# Shaping a minibinder against a bacterial metal-binding protein

A valine, greasy among polar glutamines and glutamates, sat at the heart of this site. It belonged to our target, a bacterial metal ABC transporter substrate-binding protein, and facing it was a helical minibinder of 88 residues. The structures and outcomes here were all predicted by a structural model, and however plausible, none was verified by experiment.

The target: MPLRRTVLRPLATAAAVLTAGVGLVACGTDSGADDDAIHVGTSPGPYSVLFQEGIDPILTDAGYTVEYTDFTDLQQADVAVAEGSVDLNVDQHTSYMENFNNETGSDLAAITPIPTVPAGLYSERHDGLDAVADGHTVGIPADASNQARAFLMLADAGWITLDPDANPGLLTSADIQDNPNNLDIQTMDSATIPRSLADLDWGVIPGSISYSSGVDPQLQHFQEELRPELILQAVVRSEDADSEWAQAVVDAYNDPAFHDFLAEENENDYWFVPEEITPAD

The starting binder: MTPEEYEEEIEELGEEVVEIFKEHEPEAYKDLEKKVRFGLYLIKNMREQIENSDDPELVKYFKKNNFEPAIEELFEFLEEIKEYFKNQ

Predicted structure:
Amino acid sequence: MPLRRTVLRPLATAAAVLTAGVGLVACGTDSGADDDAIHVGTSPGPYSVLFQEGIDPILTDAGYTVEYTDFTDLQQADVAVAEGSVDLNVDQHTSYMENFNNETGSDLAAITPIPTVPAGLYSERHDGLDAVADGHTVGIPADASNQARAFLMLADAGWITLDPDANPGLLTSADIQDNPNNLDIQTMDSATIPRSLADLDWGVIPGSISYSSGVDPQLQHFQEELRPELILQAVVRSEDADSEWAQAVVDAYNDPAFHDFLAEENENDYWFVPEEITPAD
Amino acid sequence: MTPEEYEEEIEELGEEVVEIFKEHEPEAYKDLEKKVRFGLYLIKNMREQIENSDDPELVKYFKKNNFEPAIEELFEFLEEIKEYFKNQ
């Protein structure tokens, strides 16, 4: 056996370990026998489902084969895109991609913004924001990122005011200046908020949780105003950004058939549709 | 050792092994360097999940079943490369 093969054996093992062993990766992902397939690395959430239901049919009609590898988290999906074991991810926003690139020295590229689910303010008991009253309970996410977004949403709804000097990415209850209705703001695990609506006056639910829980979109009474960096993206390796298949993905998100499908799924403006893929007059 | 101490130790080993590989294989080391960076990225995110959790039973399960195996596999990979070049 040549000495070069012996050294390459550890490298091949590390590739398998880093893809399959440093977290739950797609065990059973084979080297596809179909070289013209678009390989999508998915992570939990609504965006890969939207792709499978609304975009895949358009790509298939255009002659592409679409194959999927399911990852347990987005970190593994991004490593898989960067390593070349998959081609496309549709489950991350711009800030996430930029942080990944900075942390790993990668150059993943966003080829198009895609429909995004904002965080929402929900209630089973009340029919709109005007129903807010003294002592109402409001369940919000306990995690720092979603909690800060929840406080911004409550301020945007006109229910509280925030310290104007506070960092909007790090807001806590300590940053509330005025709470004129004496809202009882309770932090809890984001995943529990949808089922807690029966026991709360209001709940702030992140988009991924509202989707996974199946909470009725009609119970949403206010939506987060999305910052540009939080809009979801179709993400590829930069070397593939100008490829025919990447352009076909971009074209699919702009296809009238996708927008007709999305309109049927977009009860109560549940999906935010970026201007870049909004049909022209 | 704490998760942070494990991470620091694997980072130092990773840097050392990349430099050793670069000295012996200057045309091929970039693939190794990239894979080490990805491994360290995943380990860092596991450590952060451990630190941000307030569920001690979930943390115990995750350390045993995810974090420690990942650390061990990367250590073994890096030590194999280091030993290979030490014996040249």
């Amino acid at each position: 056996m040549p000495l070069r093969r012996t050294v390459l054996r550890p490298l091949a093992t590390a590739a398998a370990v880093l893809t399959a062993g440093v977290g739950l990766v797609a065990c059973g992902t084979d080297s596809g026998a179909d070289d013209d397939a678009i390989h999508v690395g998915t992570s939990p959430g609504p965006y890969s489902v939207l792709f499978q239901e609304g975009i895949d049919p358009i790509l298939t009609d255009a002659g592409y084969t679409v194959e999927y590898t399911d990852f347990t988290d987005l970190q593994q999906a991004d490593v898989a895109v960067a390593e070349g074991s998959v081609d496309l991810n549709v489950d991350q926003h711009t800030s996430y991609m930029e942080n990944f690139n900075n942390e790993t020295g990668s150059d993943l590229a966003a080829i198009t913004p895609i429909p995004t689910v904002p965080a929402g303010l929900y209630s089973e008991r009340h029919d709109g924001l005007d129903a807010v009253a003294d002592g109402h309970t409001v369940g919000i996410p306990a995690d720092a990122s979603n909690q800060a977004r929840a406080f911004l949403m409550l301020a945007d709804a006109g229910w509280i005011t925030l310290d104007p000097d506070a960092n909007p990415g790090l807001l806590t209850s300590a940053d509330i200046q005025d709470n004129p209705n004496n809202l009882d703001i309770q932090t809890m695990d984001s995943a529990t908020i949808p089922r807690s609506l029966a026991d709360l006056d209001w709940g702030v639910i992140p988009g991924s949780i509202s989707y996974s829980s199946g909470v009725d979109p009609q119970l949403q009474h206010f939506q987060e105003e999305l910052r540009p960096e939080l809009i979801l993206q179709a993400v590829v390796r930069s070397e593939d950004a100008d490829s025919e298949w990447a352009q076909a993905v971009v074209d699919a998100y702009n296809d009238p058939a996708f927008h007709d499908f999305l309109a049927e799924e977009n009860e109560n403006d549940y999906w935010f549709v970026p201007e870049e893929i909004t049909p022209a007059d | 050792m704490t998760p942070e101490e494990y991470e620091e130790e694997i980072e130092e080993l990773g840097e050392e092994v990349v430099e050793i590989f670069k000295e012996h294989e200057p045309e091929a080391y970039k693939d190794l360097e990239k894979k080490v960076r990805f491994g360290l990225y995943l380990i860092k995110n596991m450590r952060e999940q451990i630190e941000n959790s307030d569920d001690p039973e979930l943390v115990k399960y995750f350390k045993k079943n995810n974090f420690e195996p990942a650390i061990e596999e990367l250590f073994e990979f890096l030590e194999e490369i280091k030993e290979y070049f030490k014996n040249q």

Each design added mutations to the baseline, meaning the best binder so far.

## The central helix and its flanks

We began on binder helix 1 with Glu4Lys, at a glutamate with no lasting target contact. Against the baseline, this design tied on predicted affinity and was not kept. The lysine found no partner either, which probably explained the tie, although the binder shifted and its Arg37 settled against target Thr104.

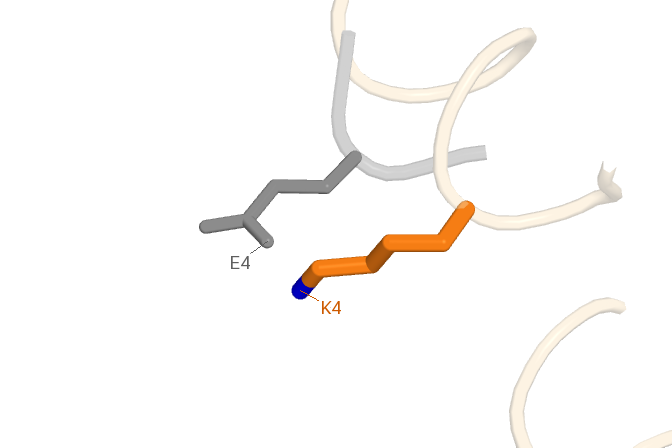
Glu4Lys, with the old side chain in gray and the new in orange; target residues, blue in other close-ups, were too distant to draw. These views use one predicted model apiece and draw its polar contacts as dashes; the text goes by what most predictions agree on, which may be fewer bonds.

Next came Leu32Val + Ile43Val + Asn45Leu, all on the binder's central helix, helix 2. The original residues respectively rested on target Leu11, grazed Val22 and lay against Gln75. When this design was modeled, the complex was severely destabilized. No reliable binding arrangement emerged, so the damage could not be traced to any one mutation.

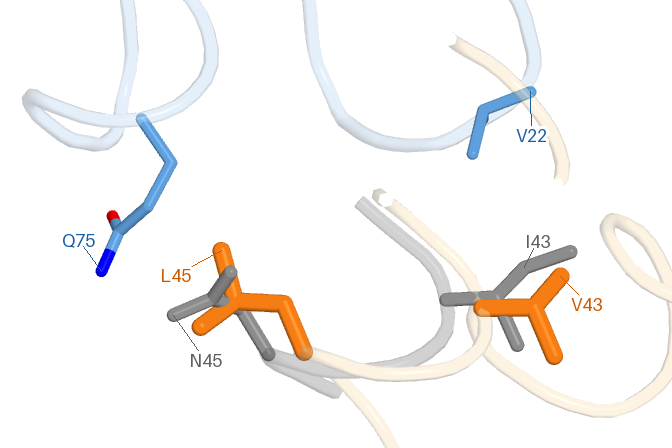
Asn45Leu and Ile43Val, laid onto the baseline pose beside target Val22 and Gln75.

Tyr41Ala + Leu42Phe + Tyr84Ala changed a tyrosine nestled among target Gln75, Val79 (our central valine), Phe100, Glu103 and Thr104, a leucine against target Val22, Gln75, Gln76 and Val79, and a tyrosine on target Leu3, Thr6 and Val7. The prediction for this pairing: strongly unfavorable. The binder could no longer be placed with confidence, perhaps because the alanines left cavities while the phenylalanine crowded its neighbors.

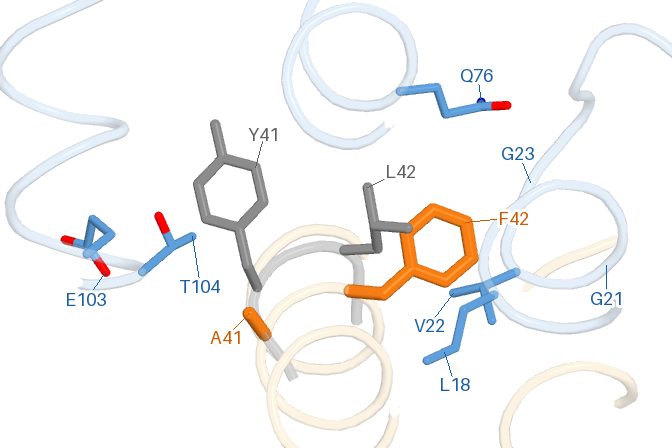
Leu42Phe and Tyr41Ala, laid onto the baseline pose near target Leu18, Val22, Gln76, Glu103 and Thr104.

Tyr41Glu + Met46Ile + Glu73Leu altered the same Tyr41, a methionine brushing target Val22 and a glutamate skimming target Val17 and Gly21. The computed strength of binding shrank sharply, leaving no dependable pose. A negative charge near target Glu103 may have been repelled, though that mutation was not tested alone.

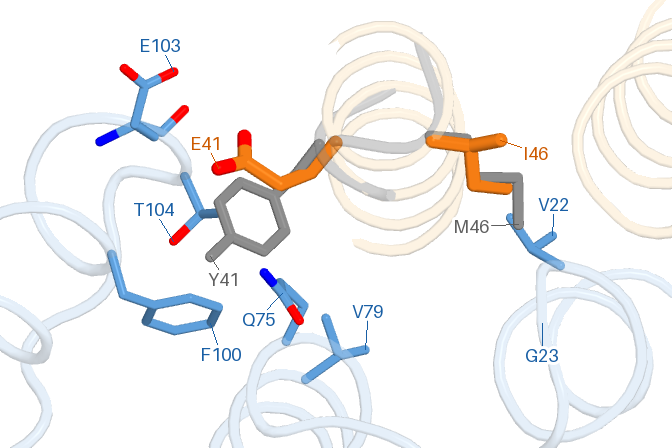
Tyr41Glu and Met46Ile, laid onto the baseline pose near target Val22, Gln75, Val79, Phe100 and Glu103.

Lys35Ala + Tyr41Phe + Phe77Met kept a ring at binder position 41, while replacing a lysine on target Ala15 and a phenylalanine on target Leu11 and Ala14. Carrying these, the binder was greatly impaired in predicted binding. Its placement became uncertain, and the missing hydroxyl or altered packing at either other position could have been responsible.

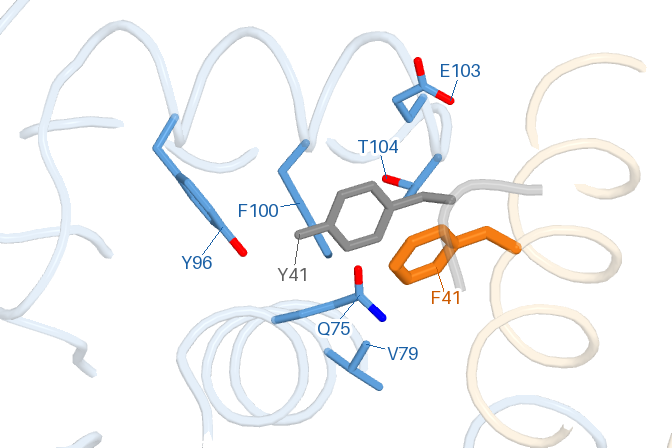
Tyr41Phe among target Gln75, Val79, Tyr96, Phe100, Glu103 and Thr104.

Gly39Val added a side chain where the binder only just reached target Leu18 and Val22. Following this mutation, the target was expected to be bound far worse than by the baseline. No convincing complex formed. Probably the branched valine, which also suits helices rather poorly, prevented the close approach that glycine allowed.

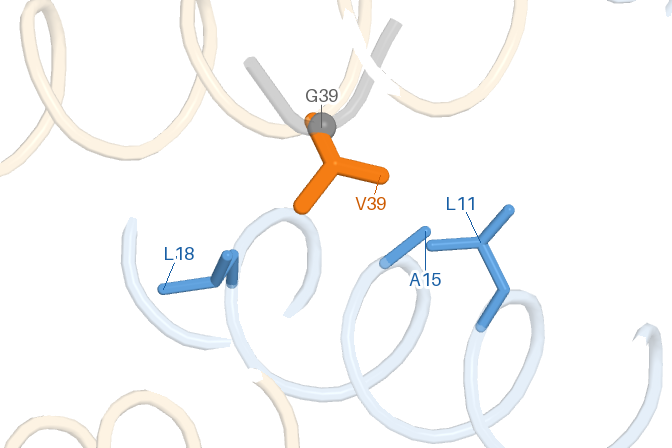
Gly39Val with target Leu11, Ala15 and Leu18.

## The outer helices and the edges of the site

Still on the starting binder, Ala70Leu enlarged a helix 3 residue that leaned on target Val22. This design drew level with the baseline on modeled affinity and was set aside. The pose moved and the leucine held no steady contact, suggesting that the alanine's contact had mattered little.

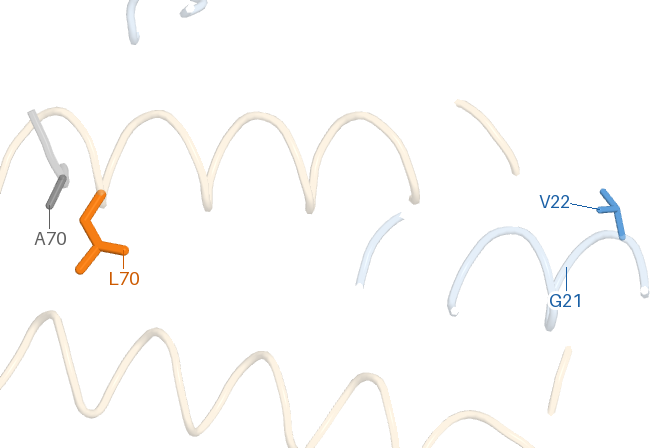
Ala70Leu with target Gly21 and Val22.

Lys35Arg + Arg37Lys + Tyr41Phe exchanged the lysine on target Ala15, an arginine grazing target Thr104 and Gly105, and the tyrosine beside target Val79. In the model, the complex was heavily destabilized, with no trustworthy pose. Every design that changed binder Tyr41 had now fared badly, hinting that even its hydroxyl mattered, but other mutations had always come along.

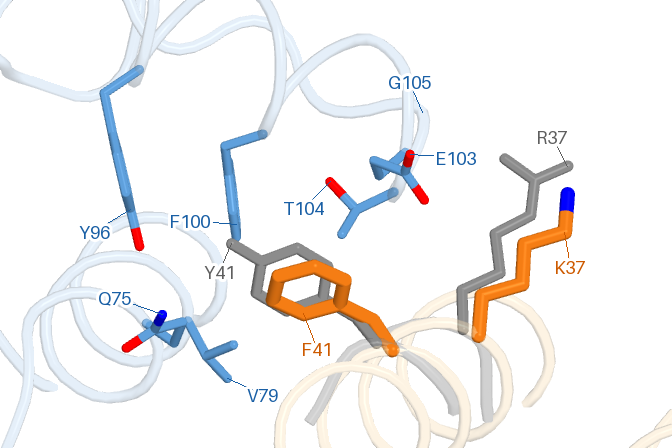
Tyr41Phe and Arg37Lys, laid onto the baseline pose near target Val79, Tyr96, Glu103, Thr104 and Gly105.

Tyr6Gln replaced a helix 1 tyrosine that had no regular partner on the target. The predicted effect on binding: essentially none, so the baseline stood. The pose shifted, but the glutamine also stayed clear of the target, as one would expect outside the interface.

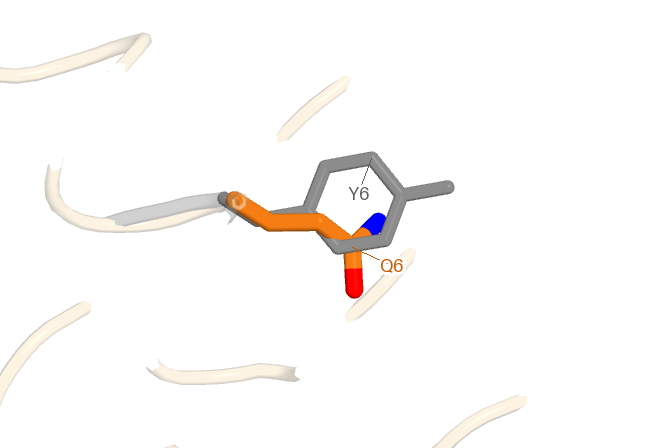
Tyr6Gln, with the old binder laid onto the new pose and no target residue near enough to draw.

## Along the face of helix 2

Glu11Lys + Leu32Phe + Phe38Arg changed a glutamate away from the interface, the leucine on target Leu11, and a phenylalanine lying against target Val79, Ala82, Glu83 and Thr104. The predicted strength of binding grew substantially, and all three mutations entered the new baseline.

Binder Arg38 kept the phenylalanine's packing partners, while adding a salt bridge to target Glu83 and a hydrogen bond to target Ser106. In the shifted pose, binder Arg37 lay against target Thr104 and hydrogen-bonded to the target backbone at Asn102 and Glu103. Arginine's greasy stem and charged tip plausibly suited this mixed surface. Binder Lys11 and Phe32 made no steady contact, though they may have contributed indirectly.

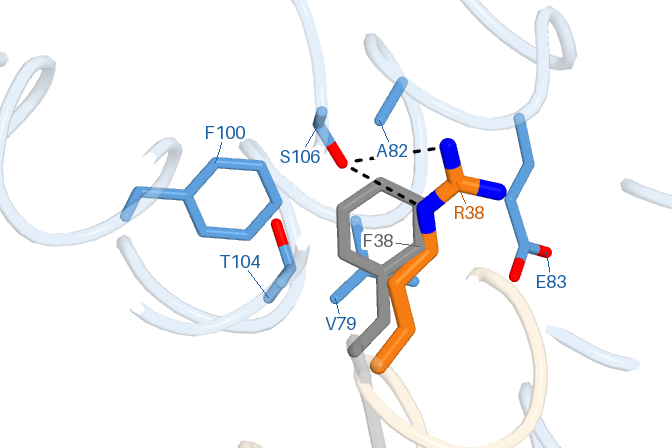
Phe38Arg with target Val79, Ala82, Glu83, Phe100, Thr104 and Ser106.

Lys34Thr + Asn45Leu + Ile81Lys replaced a lysine on target Gly105, an asparagine now hydrogen-bonded to target Gln75, and an isoleucine with no steady partner. With these, the binder was badly impaired in computed binding relative to the baseline.

Its Thr34 only skimmed the target, and its Leu45 still touched target Gln75 but could not hydrogen-bond. As the pose moved, binder Arg38, Tyr41 and Leu42 lost their respective contacts with target Val79, Tyr96 and Gln75. Both designs containing Asn45Leu had suffered, consistent with a polar preference there.

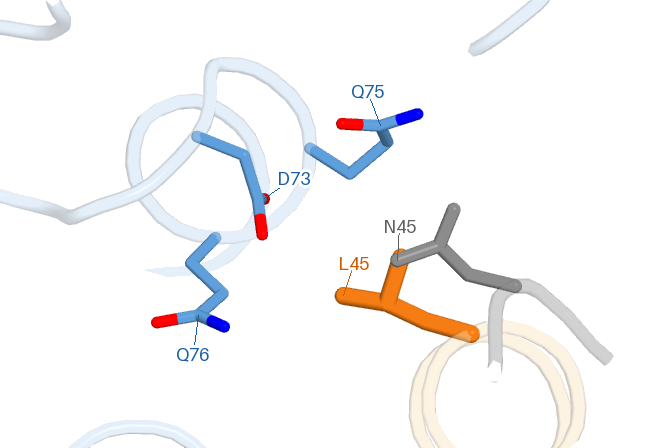
Asn45Leu with target Asp73, Gln75 and Gln76.

Phe32Met + Arg37Lys + Lys44Gly changed a phenylalanine free of the target, the arginine holding the target backbone, and a lysine salt-bridged to target Glu103. After these mutations, the target was predicted to be held much more weakly than by the baseline. No pose was credible. Possible causes included lysine's narrower hydrogen-bonding options, the missing salt bridge and a glycine loosening the helix.

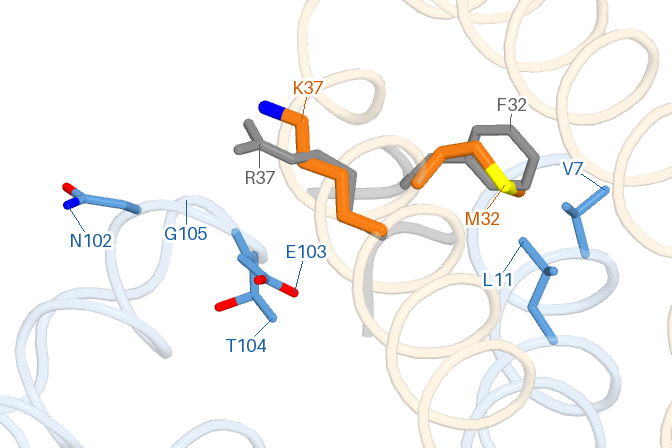
Arg37Lys and Phe32Met, laid onto the baseline pose near target Leu11, Asn102, Glu103 and Thr104.

## Around target Gln75, Glu103 and Val22

Asn45His returned to the asparagine that touched and hydrogen-bonded to target Gln75. Against the baseline, this design won on predicted affinity, and the mutation was carried forward. The histidine preserved both interactions and, as the pose adjusted, added a hydrogen bond to target Asp73. Its ring, with nitrogens able to donate or accept, probably spanned these polar partners better.

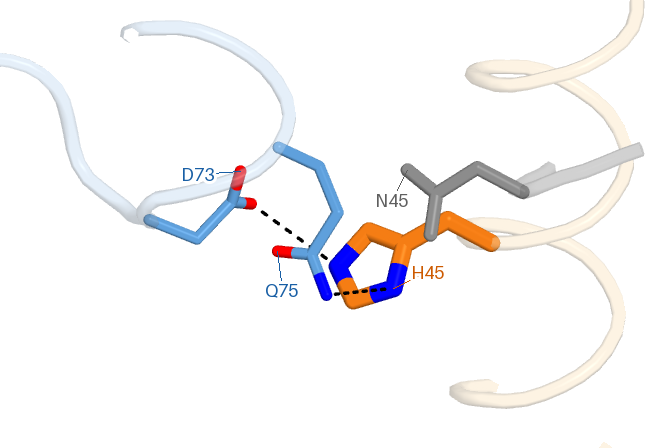
Asn45His with target Asp73 and Gln75.

Next door, Lys44Leu replaced the lysine paired with target Glu103. When it was modeled, the complex was markedly destabilized, and the lysine stayed. Leucine made no lasting contact, while the binder shifted to bring its Phe77 against target Pro10. That packing apparently fell well short of replacing the salt bridge.

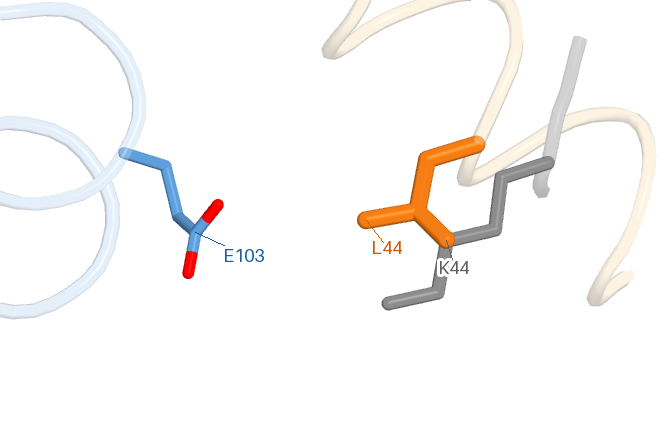
Lys44Leu with target Glu103.

Ala70Leu then came up again, this time at an alanine with no steady target contact. The computed effect on binding: about neutral, so the baseline was retained. The pose shifted and the leucine reached target Val22, but as before, contact there seemed to count for little.

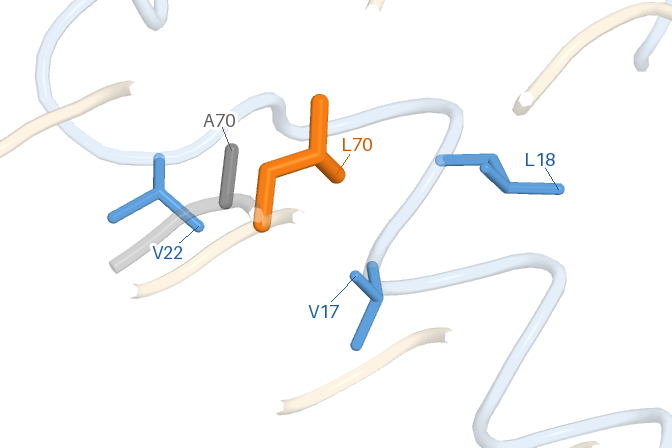
Ala70Leu with target Val17, Leu18 and Val22.

## The interface as a whole

The best design carried Glu11Lys + Leu32Phe + Phe38Arg + Asn45His. It was predicted to bind far better than the starting binder, with a confidently modeled interface.

Its sequence: MTPEEYEEEIKELGEEVVEIFKEHEPEAYKDFEKKVRRGLYLIKHMREQIENSDDPELVKYFKKNNFEPAIEELFEFLEEIKEYFKNQ

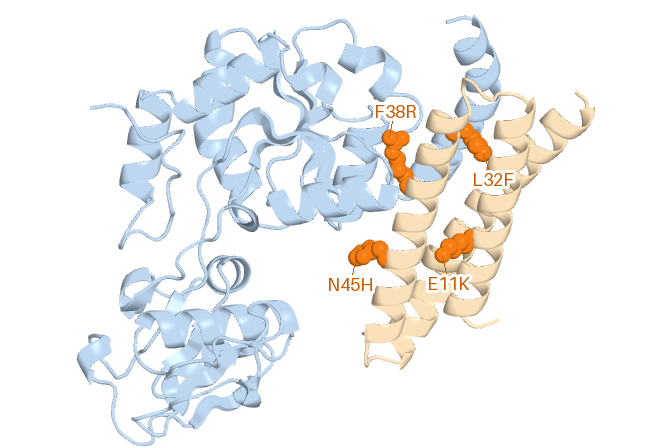
The whole final complex, with the target in pale blue, the binder in pale orange and side chains that differ from the start as orange spheres.

So what did this target want? The predictions favored a single binder helix with a greasy middle and polar, largely positive edges. In the middle, binder Leu42 covered target Gln75, Gln76 and Val79, while binder Tyr41 set its ring against target Phe100 and hydrogen-bonded to target Tyr96. Binder Arg38 combined packing with a hydrogen bond to target Ser106.

At the edges, the favored binder had Lys34 against target Gly105, Arg37 on the target backbone and His45 bridging target Asp73 and Gln75. Its Lys44 paired with target Glu103, and in the final pose its Lys35 held the salt bridge to target Glu83.

Single mutations gave the clearest guidance: the predictions favored tiny glycine at binder position 39, a positive charge at 44 and histidine at 45. They disfavored valine at 39 and leucine at 44 and, less certainly, leucine at 45 or replacement of binder Arg37 or Tyr41. The mutations at binder positions 4, 6 and 70 made little predicted difference.